Scientist: The target is an archaeal dinitrogenase iron-molybdenum cofactor biosynthesis domain-containing protein.

Target sequence: MRVKIAIPVKDNEGLESVISDVFSRAKYFFIGELEKERLVESSIIENEYTSLEYGAGPLVIKMLKDKGVKVVATREIGMGASSLLKSYGIKRIQASEGTTVKELIKLIQREL

Starting nanobody, numbered sequentially: EVQLVESGGGLVQAGGSLRLSCVASGIILDNYDLAWYRQPPGNERDWVATIVYGYTFYADSVKGRFTVSRDNAKNTLYLQMNSLEPEDTATYYCWDDNRNIWGQGTLVTVSS

A model of the two together, with the target as the first chain:
Amino acid sequence: MRVKIAIPVKDNEGLESVISDVFSRAKYFFIGELEKERLVESSIIENEYTSLEYGAGPLVIKMLKDKGVKVVATREIGMGASSLLKSYGIKRIQASEGTTVKELIKLIQREL
Amino acid sequence: EVQLVESGGGLVQAGGSLRLSCVASGIILDNYDLAWYRQPPGNERDWVATIVYGYTFYADSVKGRFTVSRDNAKNTLYLQMNSLEPEDTATYYCWDDNRNIWGQGTLVTVSS
Repeated sequence: MRVKIAIPVKDNEGLESVISDVFSRAKYFFIGELEKERLVESSIIENEYTSLEYGAGPLVIKMLKDKGVKVVATREIGMGASSLLKSYGIKRIQASEGTTVKELIKLIQREL
Repeated sequence: EVQLVESGGGLVQAGGSLRLSCVASGIILDNYDLAWYRQPPGNERDWVATIVYGYTFYADSVKGRFTVSRDNAKNTLYLQMNSLEPEDTATYYCWDDNRNIWGQGTLVTVSS
């Protein structure tokens, strides 16, 4: 059974990408599919909402939900976006500054 | 000074309807992240609905019964509440996500 995950990242360096300091205005999102013990598919997408003056949070959450994301690993998230995550049943995993995607995938697999 | 003032609360029988208003002063309610939250007696504040740009979002518990909208000419956010249930009893607040500003709340009591 596959679980789709999203991680806000600072750069487009694949598994070596570092988690973003911010969620809704992160420059990129790492999107991956986990099946049992492995990452079976992944991509990094640019966040089209990063430059919005207002409303980035709800729009990012809608985008992730529409992509079928079930788990998000992030450092911080605003209250509005957090409310939508909970409403959509998307699990949030707390992440630490400076963590790579590679490290976060291991954390996510342990928490699932 | 930026202020949000809710009104329209009151006592209503189950199955009834109410329309809440939130009038903003000191800001322009354009395309900002605006939300309704509610706090049932003795409980935490729960998310109800969000409007941002042309998008609306609803908690599952109110979907299909509540409608959020705004009138930019009147600088007012609305919450139309239909088919009210006793579980909808709460103090309802409007919230500006961008400035983290809350209104003072308006009490809605739904009797069986």

Colleague: Every structure and binding outcome here comes from computation rather than measurement.

Scientist: Imagine editing binder Tyr53 to Gly. This CDR2 tyrosine touches target Leu52, Tyr54 and Leu59 and hydrogen-bonds to the Tyr54 backbone. How would affinity compare?

Colleague: Predicted affinity is lower, so the starting design remains our baseline. Glycine keeps none of those contacts, probably because it has no side chain to reach with.

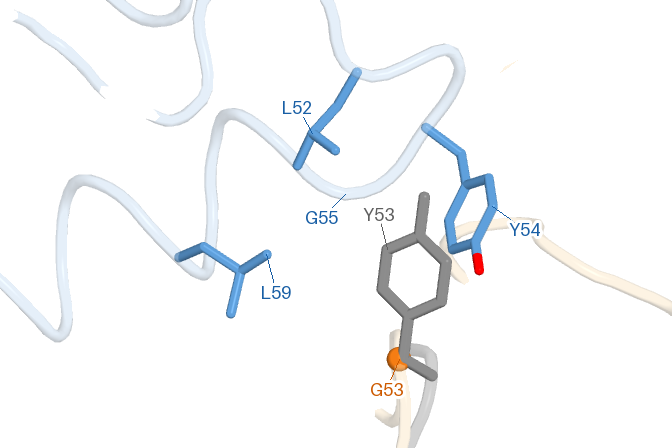
Binder Tyr53 to Gly near target Leu52, Tyr54 and Leu59, with the old side chain gray, the new residue orange and the target blue. In every panel, a dashed line is a polar contact in that particular model; the text goes by what most predictions agree on, which may be fewer bonds.

Scientist: What does Tyr53 to Gln do to the complex, together with Leu29 to Ile at a CDR1 position without steady target contact?

Colleague: Nothing notable to its predicted strength, so the baseline stays. Glutamine loses the packing but still hydrogen-bonds to the target's Tyr54 backbone, suggesting that this bond matters more than the ring.

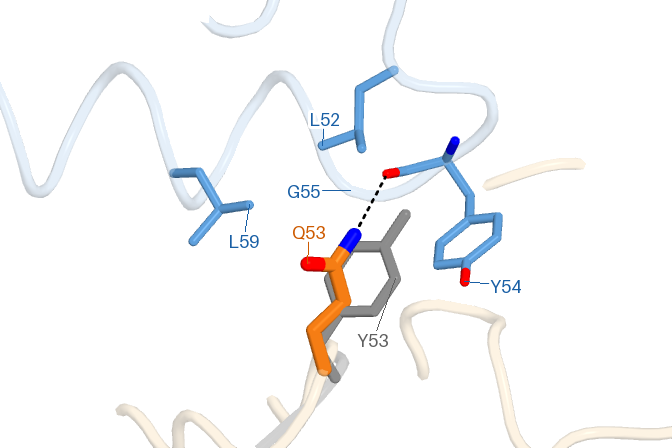
Binder Tyr53 to Gln near target Leu52, Tyr54 and Leu59.

Scientist: Binder Phe57, in CDR2, rests against target Pro58, Lys62 and Leu84. Does Phe57 to Trp make the binder stick better?

Colleague: No, predicted binding stays roughly level, and phenylalanine remains. Tryptophan adds packing and a hydrogen bond with target Tyr88, but binder Val52 loses contact with target Gly55, perhaps offsetting the gain.

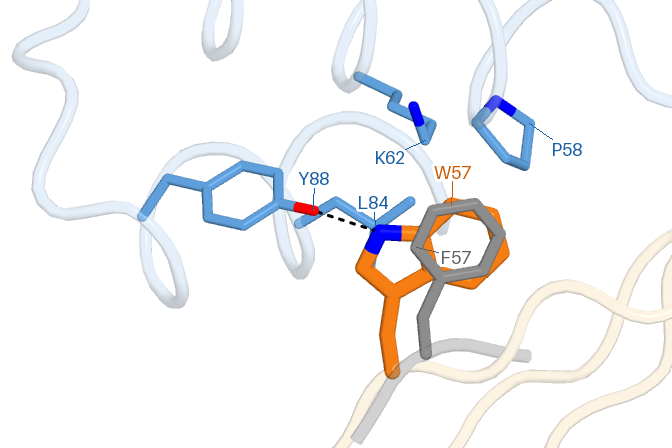
Binder Phe57 to Trp among target Pro58, Lys62, Leu84 and Tyr88.

Scientist: Binder Trp95, in CDR3, lies against target Met79 and Gly80. Is a candidate combining Trp95 to Pro with Phe57 to Glu tighter or looser?

Colleague: Far looser in the prediction, with no reliable bound arrangement. Removing two aromatic groups from largely nonpolar patches plausibly costs too much, though neither edit can be blamed alone.

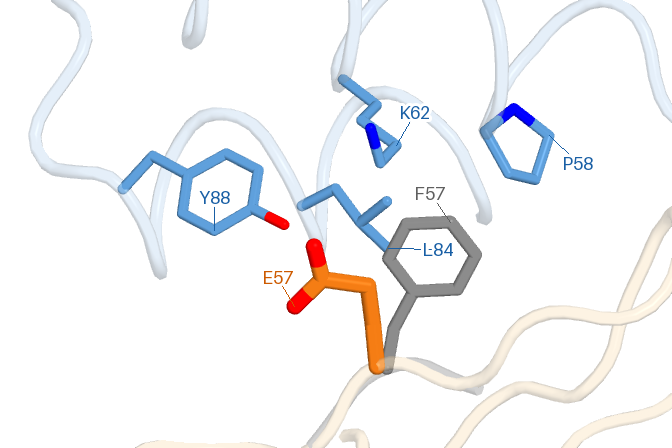
Binder Phe57 to Glu, overlaid on the baseline pose, near target Pro58, Lys62 and Leu84.

Scientist: Would Tyr53 to Phe with Asp97 to Ser make the binder better? Asp97, in CDR3, only grazes target Gly80.

Colleague: Probably not; the prediction looks worse. Binder Ser97 has no steady contact, and Phe53, lacking the hydroxyl, retains only target Leu59. The lost backbone hydrogen bond is a likely cause, although the serine may contribute.

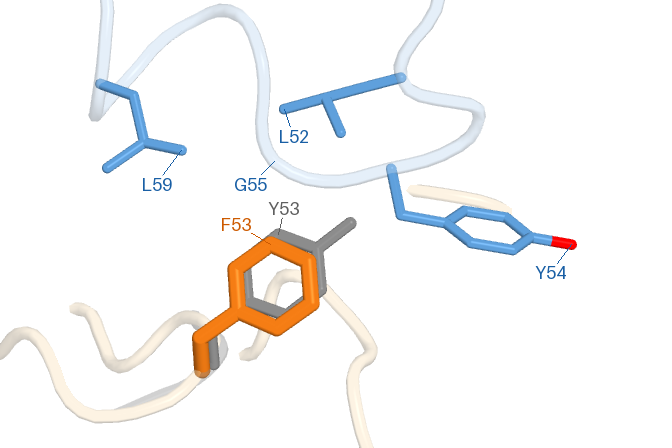
Binder Tyr53 to Phe near target Leu52, Tyr54 and Leu59.

Scientist: In CDR1, Tyr32 touches target Tyr54, while Asp33 meets target Gly55 and Pro58. Tyr32 to Trp with Asp33 to Lys would impair recognition. True?

Colleague: True, predicted recognition suffers badly. No dependable pose emerges, so the new contacts are unknown. Added bulk or the reversed charge could be responsible.

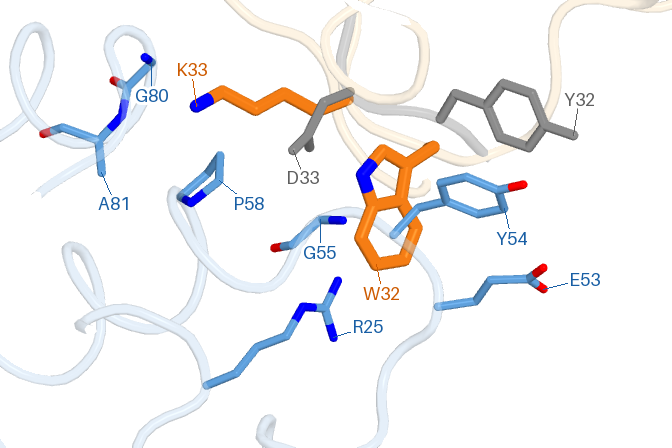
Binder Tyr32 to Trp and Asp33 to Lys, overlaid on the baseline pose, near target Tyr54, Gly55 and Pro58.

Scientist: Imagine Phe57 to Tyr, beside target Pro58, Lys62 and Leu84, plus Tyr58 to Lys, where the binder just brushes target Ser87. How would affinity compare?

Colleague: It is predicted to be far lower, and the binder's placement becomes uncertain. A buried hydroxyl could be costly, or losing binder Tyr58 could unsettle CDR2; this candidate cannot separate the two.

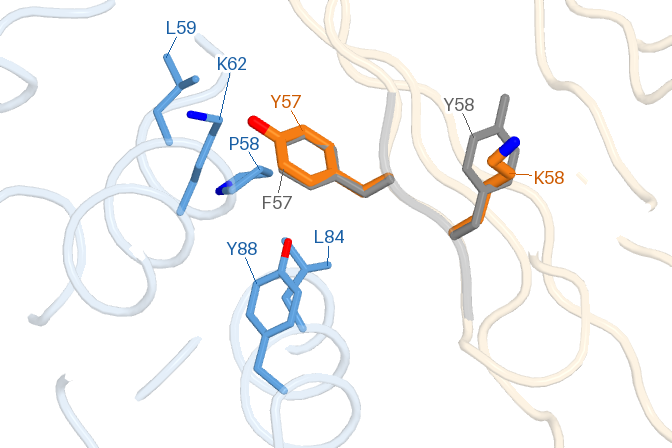
Binder Phe57 to Tyr and Tyr58 to Lys, overlaid on the baseline pose, near target Pro58, Lys62 and Leu84.

Scientist: Binder Val52, in CDR2, sits against target Gly55 and Pro58. What does Val52 to His do to the complex?

Colleague: It greatly weakens the modelled complex, leaving no trustworthy pose. A larger, polar ring probably fits poorly so close to the target's backbone.

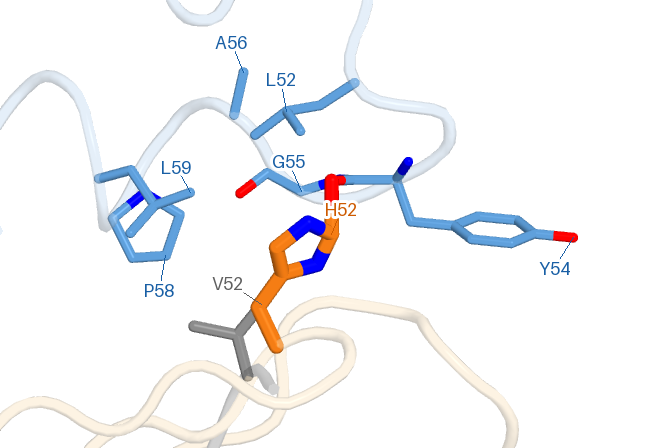
Binder Val52 to His near target Tyr54, Gly55 and Pro58.

Scientist: Does Val52 to Trp, at that same spot, make the binder stick better?

Colleague: No, predicted binding is far worse, again without a convincing placement. Since a hydrophobic ring also fares badly, size looks like the shared problem.

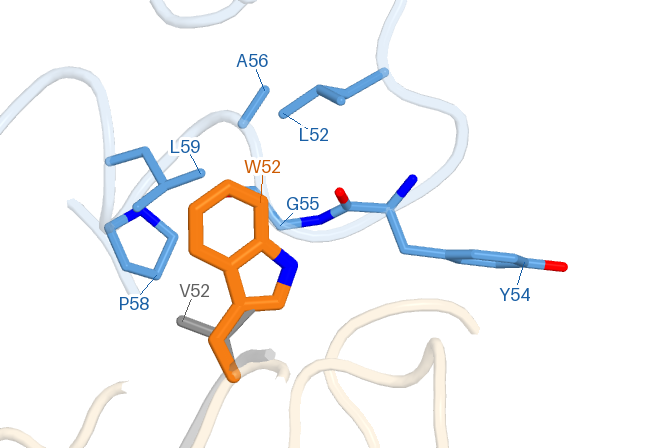
Binder Val52 to Trp, overlaid on the baseline pose, near target Tyr54, Gly55 and Pro58.

Scientist: Binder Asn98, in CDR3, leans on target Tyr54. Is the Asn98 to His candidate tighter or looser?

Colleague: Neither; computed affinity about matches the baseline, which stays. Histidine makes no lasting target contact, suggesting that the asparagine's contact contributes little.

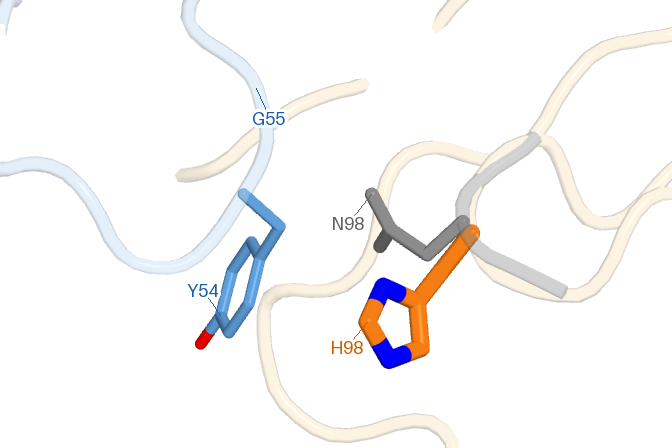
Binder Asn98 to His near target Tyr54 and Gly55.

Scientist: Would Asn31 to Tyr with Tyr32 to Arg make the binder better? In CDR1, Asn31 skims target Tyr54, while Tyr32 presses against it.

Colleague: Probably not; predicted binding looks unchanged, so this pair is not kept. Binder Arg32 packs against and hydrogen-bonds to target Tyr54, while Tyr31 hardly reaches it. The added bond brings no evident net benefit.

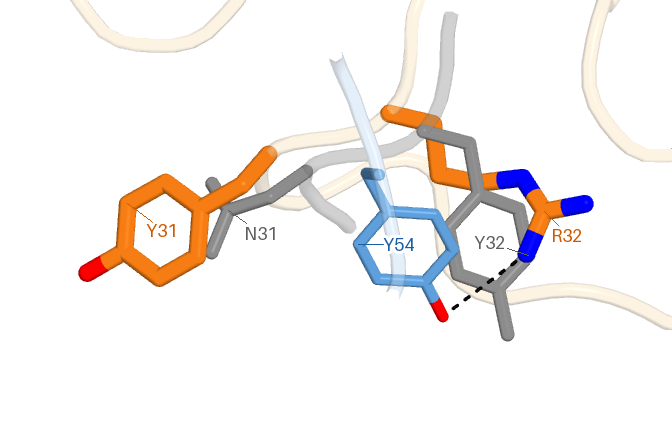
Binder Asn31 to Tyr and Tyr32 to Arg beside target Tyr54.

Scientist: Tyr53 to Val with Tyr58 to Gly, at the binder's contacts with the target's Tyr54 loop and, faintly, Ser87, would impair recognition. True?

Colleague: True, according to the prediction. Neither new residue keeps a steady contact. Valine's side chain cannot hydrogen-bond, which fits the earlier pattern at position 53, though glycine might also loosen CDR2.

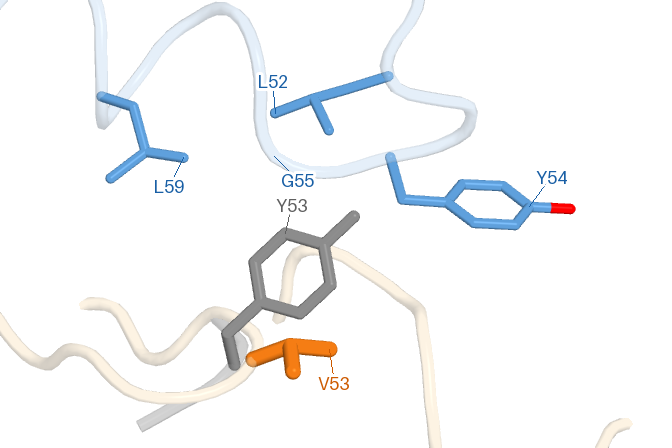
Binder Tyr53 to Val near target Leu52, Tyr54 and Leu59.

Scientist: Imagine Tyr32 to Arg alone, replacing the binder ring that rests on target Tyr54. How would affinity compare?

Colleague: Predicted affinity is far higher, and this becomes the baseline. Arg32 packs against target Tyr54, and binder Val52 now does too. Arginine's flat, positive group may suit that aromatic ring. By comparison, Asn31 to Tyr appears to cancel this benefit in the earlier pair.

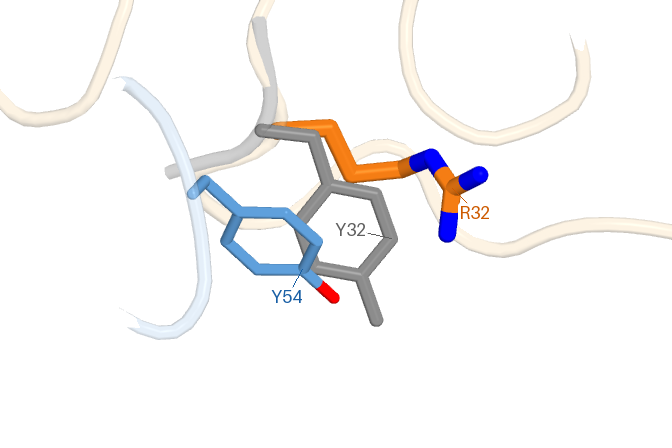
Binder Tyr32 to Arg beside target Tyr54.

Scientist: With Arg32 in place, what does Asn31 to Arg do to the complex? The binder's asparagine only grazes target Tyr54.

Colleague: It weakens the modelled complex and is dropped. Arg31 gains a salt bridge to target Glu53 and packing against Tyr54, but binder Asp33 loses target Pro58. Perhaps accommodating the long side chain shifts CDR1 at a cost the new contacts cannot repay.

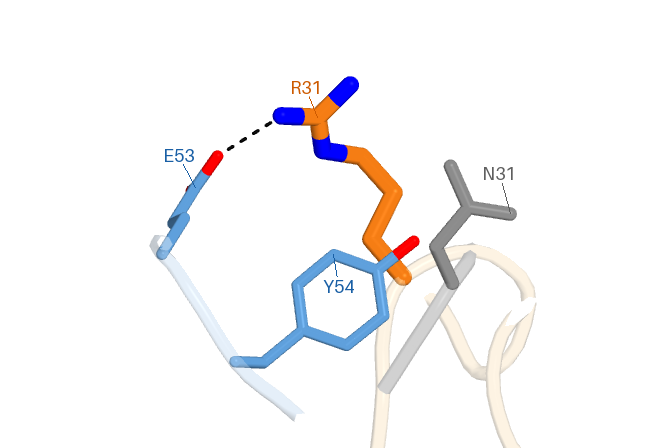
Binder Asn31 to Arg near target Glu53 and Tyr54.

Scientist: Does Trp95 to Met, where the binder covers target Met79 and Gly80, make it stick better?

Colleague: No, predicted binding worsens. Methionine only brushes target Met79, and binder Tyr37 loses its packing against target Ser83. A broad, rigid ring probably covers this patch better than a flexible chain.

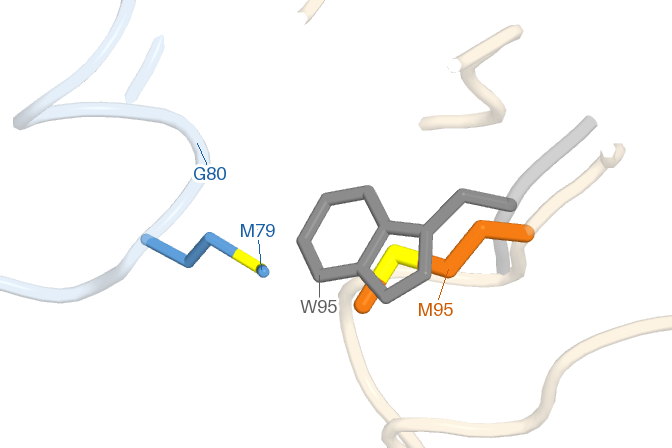
Binder Trp95 to Met near target Met79 and Gly80.

Scientist: Is a candidate with Asn31 to Gly and Asp33 to Asn tighter or looser? Binder Asn31 lightly touches target Tyr54, and Asp33 lies against target Gly55 and Pro58.

Colleague: Tighter, as predicted, so both edits join the baseline. The contacts at both positions are unchanged and do not explain the gain. Removing a partly buried charge or freeing the loop's backbone might help, but neither edit is isolated.

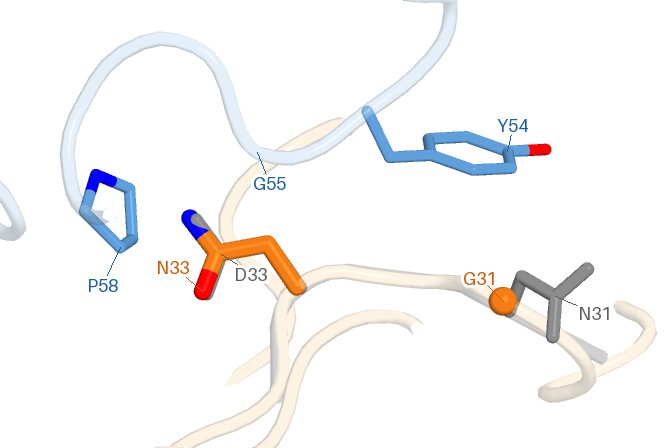
Binder Asn31 to Gly and Asp33 to Asn near target Tyr54, Gly55 and Pro58.

Scientist: Which design comes out best overall?

Colleague: The one carrying Asn31 to Gly, Tyr32 to Arg and Asp33 to Asn. Its interface is confidently modelled, and its predicted binding is far better than the starting design's.

Final sequence: EVQLVESGGGLVQAGGSLRLSCVASGIILDGRNLAWYRQPPGNERDWVATIVYGYTFYADSVKGRFTVSRDNAKNTLYLQMNSLEPEDTATYYCWDDNRNIWGQGTLVTVSS

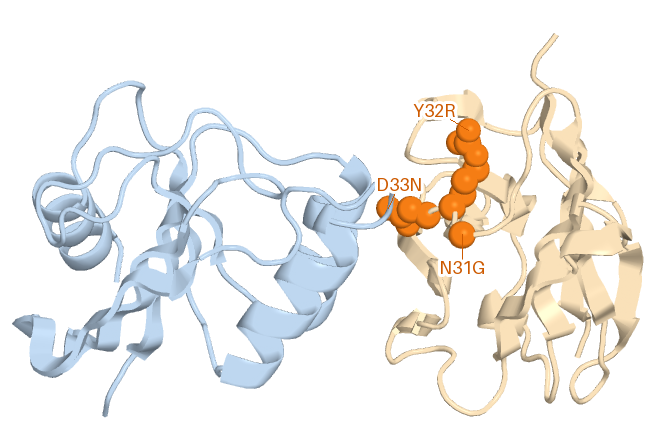
The final complex, with the target pale blue, the binder pale orange and the side chains that differ from the start as orange spheres.

Scientist: What does this target want from a binder?

Colleague: The predictions favor a close fit around target Tyr54, Gly55 and Pro58. On the binder, that means arginine at 32, compact valine at 52, and a side chain at 53 that can hydrogen-bond to the target's backbone, such as tyrosine or glutamine. Glycine at 31 and neutral asparagine at 33 are favored as a pair.

Along the target's helices, they favor aromatic cover: binder Trp95 over target Met79 and Gly80, and phenylalanine or tryptophan at 57 against target Pro58, Lys62 and Leu84. Binder Tyr37, Trp47, Tyr55 and Trp102 also meet these helices, though no edit tests them.

They disfavor large rings at binder position 52, bulky residues at 31 beside Arg32, losing the hydrogen bond at 53, and shrinking Trp95. The pairs Trp32 with Lys33, Tyr57 with Lys58, and Glu57 with Pro95 are also strongly disfavored.